Reshaping a nanobody against a DUF192 protein

The starting design is a nanobody that lies against a mostly loop-built surface of a DUF192 domain-containing protein from Armatimonadota. All structures and binding effects described here are computed predictions, and none is measured.

Target sequence: MMRFLLLSTLMMATFLPAGAGTQGPPDSSLRLYPLKDLRVVKVGLGKVTIPCWLMDTRAKQAEGMMYLTASEVPMDKGMLFAFPDAQPRSFYNRNVTFDLDLAYIDAQGVAFKRIVLKAKSEKSVPSEKPAKYVLEMRAGAFKKLGIKSGSKFSIPKDAVGK

Starting nanobody: EVQLVESGGRLVRTGGSLRLSCAASGFTSSIDVTGWFRQAPGKEREVVAAIFSSGGYTWHADFVKGRFTISRDNAKNTVYLQMNSLKPEDTAVYYCAASKYGPRGFYGDEFDYWGQGTQVTVSS

Numbering is sequential along each chain and follows no antibody scheme. In the nanobody's CDR1, D32 hydrogen-bonds to target S124. In CDR2, F52, Y57 and W59 gather around target P88. CDR3 runs along target Q87, R89 and S90, holding them through its backbone, while its Y107 and D109 meet target R58 on a helix. Each candidate is made from and compared with the reference, the best design so far.

What does F52L do in CDR2?

Result: The candidate ranks worse and is set aside. F52 rests against target P88 and P126, and with leucine the complex cannot be placed reliably. Aromatic rings pair well with proline, so losing the ring is a plausible cost.

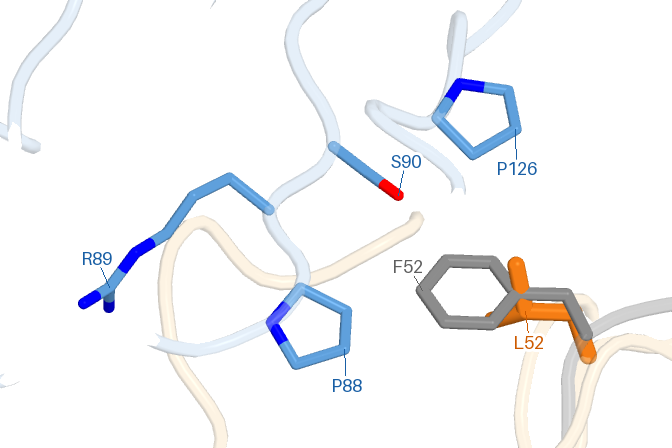
F52L beside target P88, S90 and P126, with the old side chain gray, the new one orange and target residues blue. Here and below, any dashes link polar atoms that lie close in one sampled model; a bond that most other predictions lack is treated as absent in the text.

How does Y101S fare in CDR3?

Result: It ranks about the same, and Y101 stays. Tyrosine touches target Y92 and E122 and hydrogen-bonds to the latter. Serine keeps the Y92 contact and bonds to target R94 instead, while binder Y107 gains a bond to target R89. These gains may offset the loss.

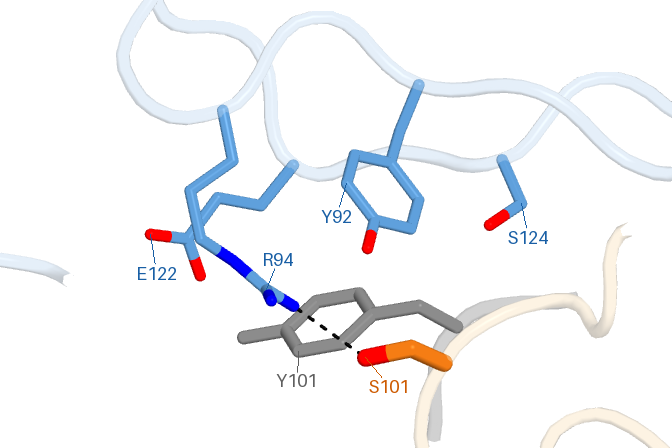
Y101S among target Y92, R94 and E122.

What happens with the neighboring CDR3 swaps F106V/Y107W?

Result: The pair ranks worse and is dropped. In the reference, F106 lies against target Q87 and P88, and Y107 against target R58. The candidate has no dependable pose, so its contacts are unknown, and neither swap can be blamed alone.

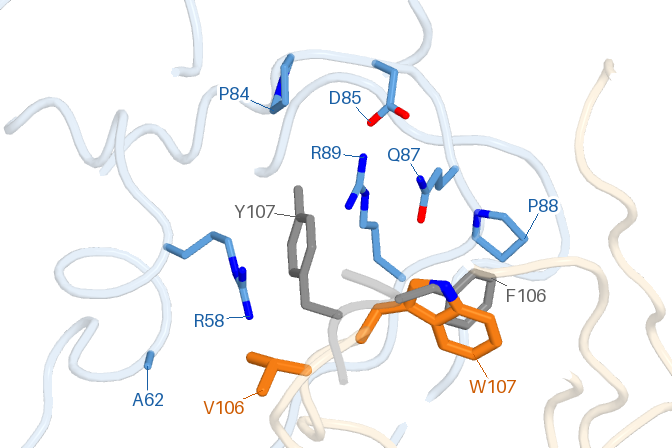
F106V/Y107W laid onto the earlier design's pose, near target R58, Q87 and P88.

What about F52R/Y107F, spanning CDR2 and CDR3?

Result: This candidate ranks far worse, leaving the reference unchanged. Arginine puts a flexible, charged chain where a ring meets target P88 and P126, and phenylalanine removes the hydroxyl from the ring beside target R58. Either could matter, but the modelled placement is too uncertain to tell.

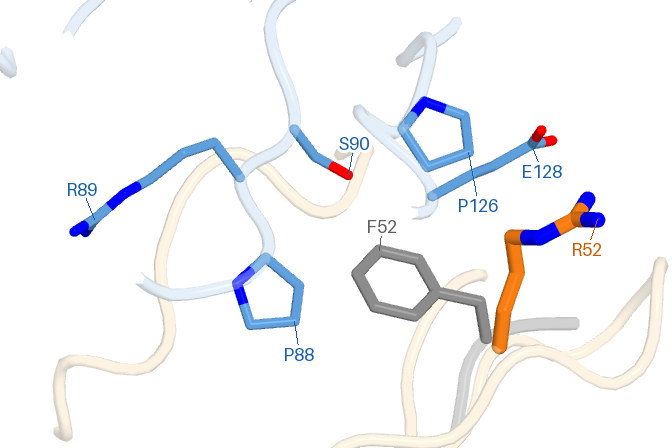
F52R laid onto the earlier design's pose, near target P88, S90 and P126.

How does G105S/F106M compare in CDR3?

Result: It ranks better and becomes the reference. G105 only grazes target Q87 and R89, whereas serine hydrogen-bonds to R89. Methionine preserves phenylalanine's backbone bond to target Q87 and its contacts with Q87 and P88, although binder Y57 slips off P88. The added bond is a plausible benefit, but the two swaps are not tested apart.

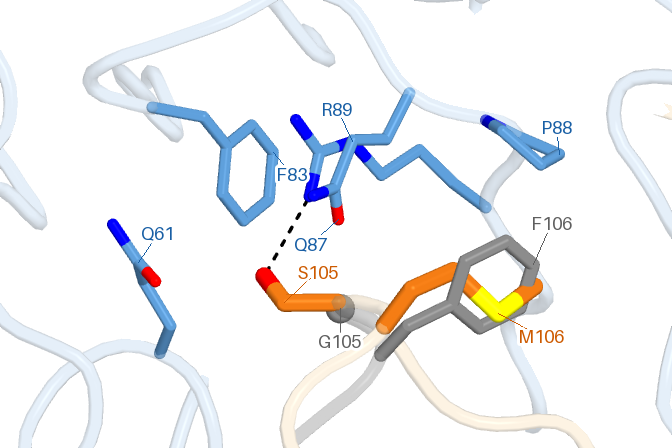
G105S/F106M beside target Q87, P88 and R89.

What follows from Y57S in CDR2?

Result: The swap ranks worse and is not kept. Y57 leans on target E128, and the serine candidate cannot be positioned with confidence. A short side chain may offer too little surface here.

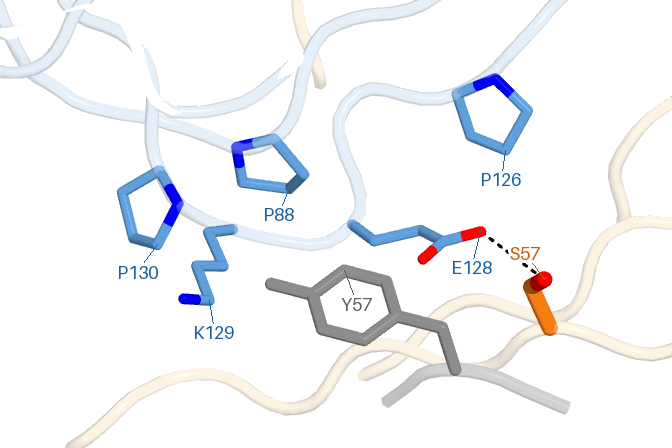
Y57S near target P88, E128 and K129.

What does Y57H do at the same position?

Result: Histidine ranks far worse, so tyrosine remains. No reliable pose shows what becomes of the contact with target E128. A smaller, more polar ring apparently cannot stand in for tyrosine.

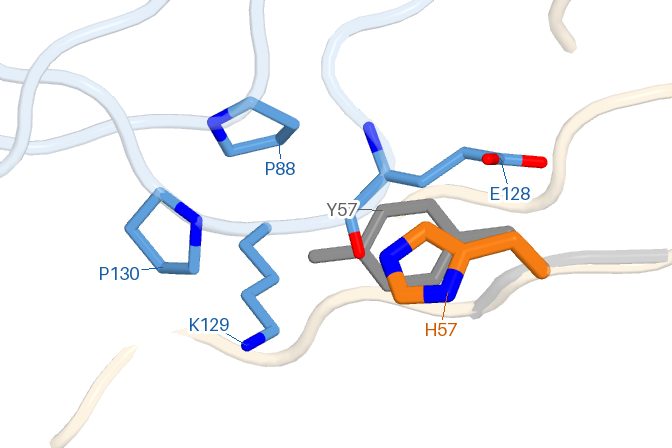
Y57H laid onto the earlier design's pose, near target P88 and E128.

And how does Y57A fare?

Result: It ranks worse and is discarded. Alanine still touches target E128, while binder M106 loses its packing against target Q87. Taken with serine and histidine, this suggests that merely reaching E128 is not enough and that tyrosine's size and chemistry matter.

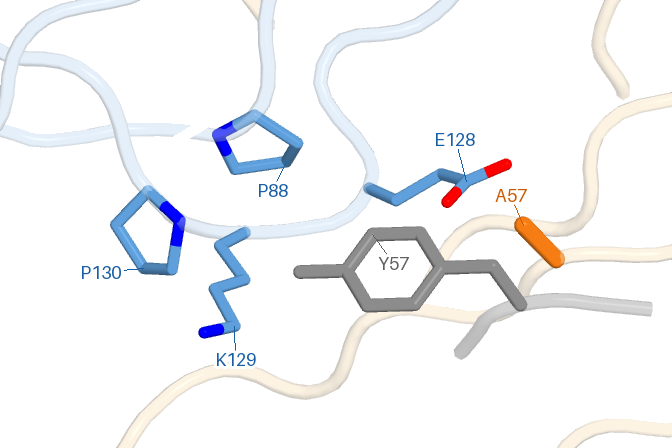
Y57A near target P88, E128 and P130.

What is the effect of P103V in CDR3?

Result: The candidate ranks better, and valine is carried forward. It keeps the backbone-to-backbone hydrogen bond with target S90 and adds another bond from its backbone to that residue. Proline lacks the backbone NH that valine offers, which may explain the gain. Elsewhere, binder F52 and R104 gain contacts with target S90 and Y92, respectively. Binder G102 loses its bond to target S124, R104 its packing against target Q61, and M106 its contact with target P88.

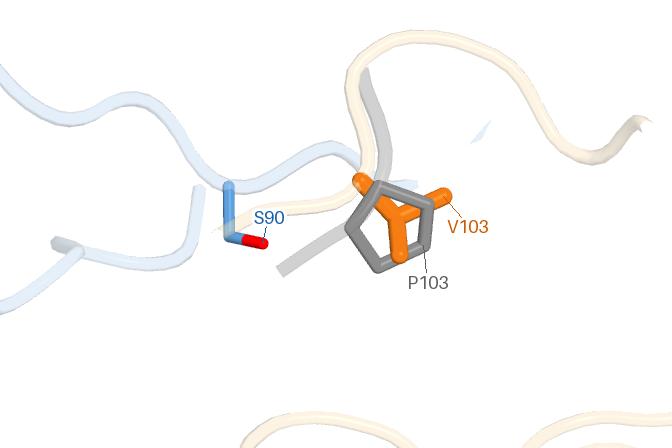
P103V beside target S90.

Does S105N, in CDR3, change the ranking?

Result: The two designs rank about level, so serine stays. In this reference's model, S105 only brushes its target neighbors, including R89. Asparagine reaches target R58, and binder Y107 gains a hydrogen bond to target D85, without evident net benefit.

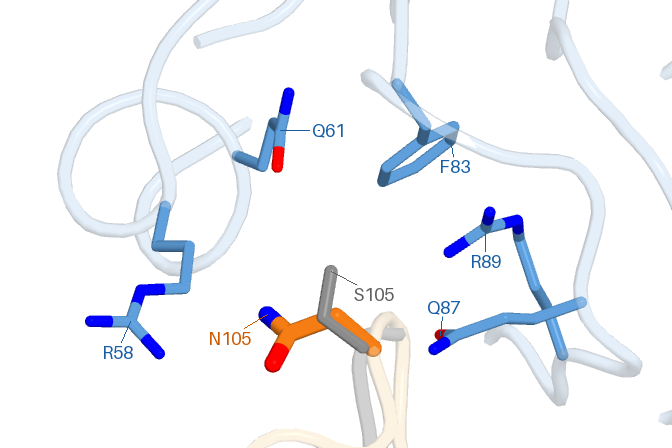
S105N among target R58, Q61, Q87 and R89.

How does M106L do, one position along?

Result: Leucine ranks better and joins the reference. The backbone bond to target Q87 persists, while the packing shifts from Q87 to target P88. Leucine's branched, less flexible side chain may fit the proline ring more snugly.

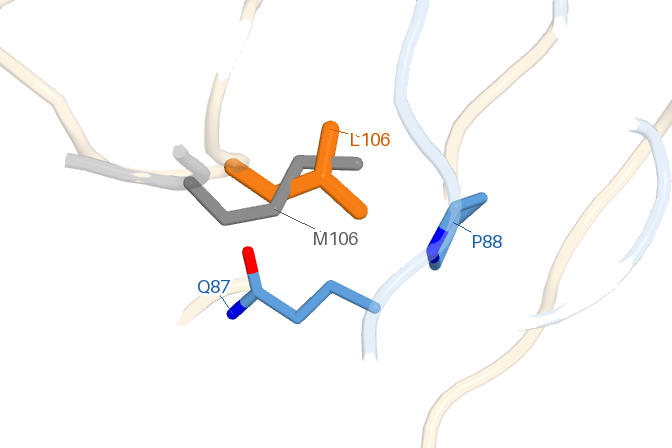
M106L beside target Q87 and P88.

What comes of Y57F/S105K, across CDR2 and CDR3?

Result: Together they rank far worse, and neither is kept. In this reference, Y57 touches target P88 and E128, and S105 again hydrogen-bonds to target R89. Lysine would bring positive charge near that arginine, and phenylalanine lacks tyrosine's hydroxyl. With no trustworthy pose, both explanations remain guesses.

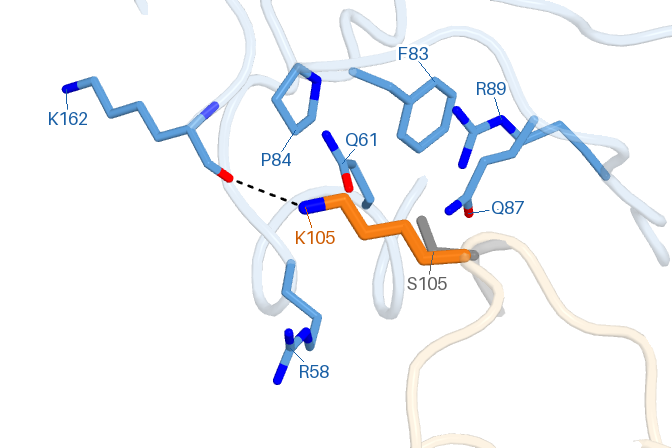
S105K near target R58, Q61, Q87 and R89.

What does V103G do in CDR3?

Result: It ranks far worse, and valine stays. Glycine keeps the backbone-to-backbone bond with target S90 but loses the additional one. Binder F52 also parts from S90, Y101 loses its packing against target R94, and R104 loses its backbone bond to target R89. Glycine has an NH too, so that group alone seems insufficient; valine's branched side chain may steady the loop.

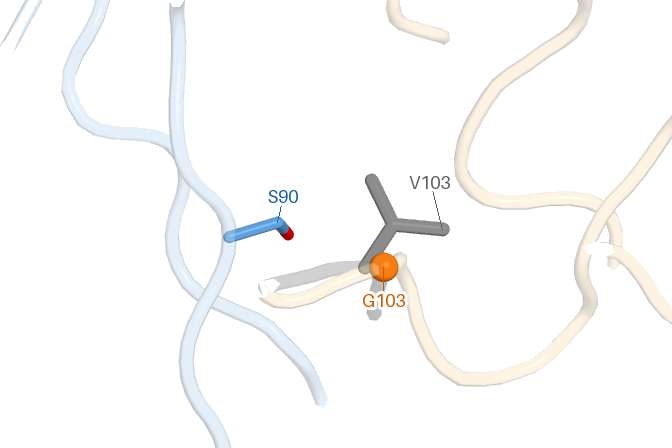
V103G beside target S90.

How does F52W/L106I, across CDR2 and CDR3, compare?

Result: This pair ranks worse, and the reference stands. Tryptophan gives up target P88, hydrogen-bonds to target S90 and touches target P126, which binder S54 leaves. Isoleucine keeps leucine's contacts, while binder Y107 and D109 gain packing against target Q87 and R58, respectively. The contacts do not clearly explain the decline or single out either swap.

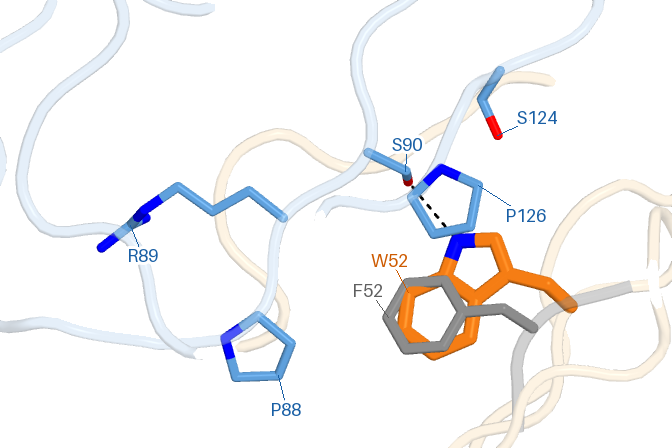
F52W near target P88, S90 and P126.

What happens with V103P, which restores the starting residue in CDR3?

Result: Proline ranks worse, so valine is retained. The additional bond to target S90 disappears, as do binder D32's bond to target S124 and the contacts of binder F52 and S54 with target S90 and P126. Binder R104 gains a backbone bond with S90, apparently too little to compensate. This agrees with the earlier swap in the opposite direction.

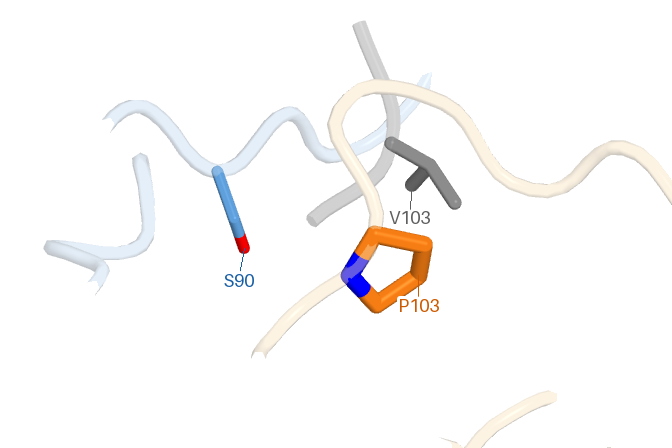
V103P beside target S90.

The best design carries P103V/G105S/F106L. It ranks far better than the start, and its interface is predicted with confidence.

Final nanobody: EVQLVESGGRLVRTGGSLRLSCAASGFTSSIDVTGWFRQAPGKEREVVAAIFSSGGYTWHADFVKGRFTISRDNAKNTVYLQMNSLKPEDTAVYYCAASKYGVRSLYGDEFDYWGQGTQVTVSS

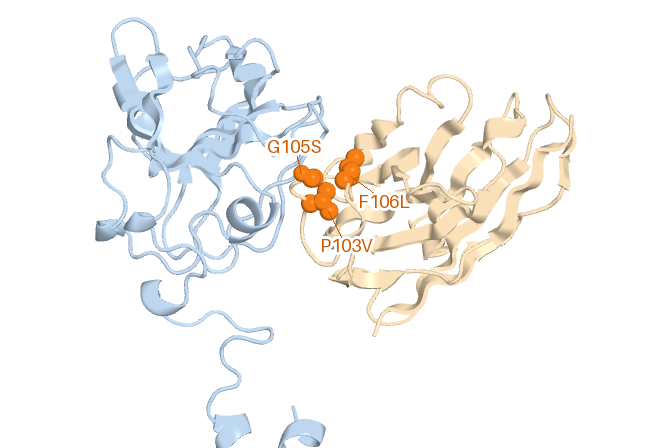
The whole final complex, with the target pale blue, the binder pale orange and the side chains that differ from the start as orange spheres.

The predictions favor a binder whose CDR3 backbone hydrogen-bonds along target Q87, R89 and S90 while nonpolar surfaces surround target P88. At binder position 103 they favor valine, probably for combining a free NH with a restrained backbone. At 105 a modest, neutral polar residue such as serine or asparagine fits, and at 106 leucine outranks methionine. In CDR2, F52 and Y57 are preferred to every replacement tried.

Around this center, binder R104 reaches target Q61, A62, F83 and F91, Y107 rests on target R58, and D109 forms a salt bridge with it. Binder W59 touches target P88, and D32 bonds to target S124, though no swap isolates any of these supporting contacts. Binder position 101 tolerates serine. The predictions argue against proline or glycine at 103 and against shrinking the aromatic side chains at 52 and 57. More tentatively, since the evidence comes from paired swaps, they also disfavor positive charge at 52 or 105.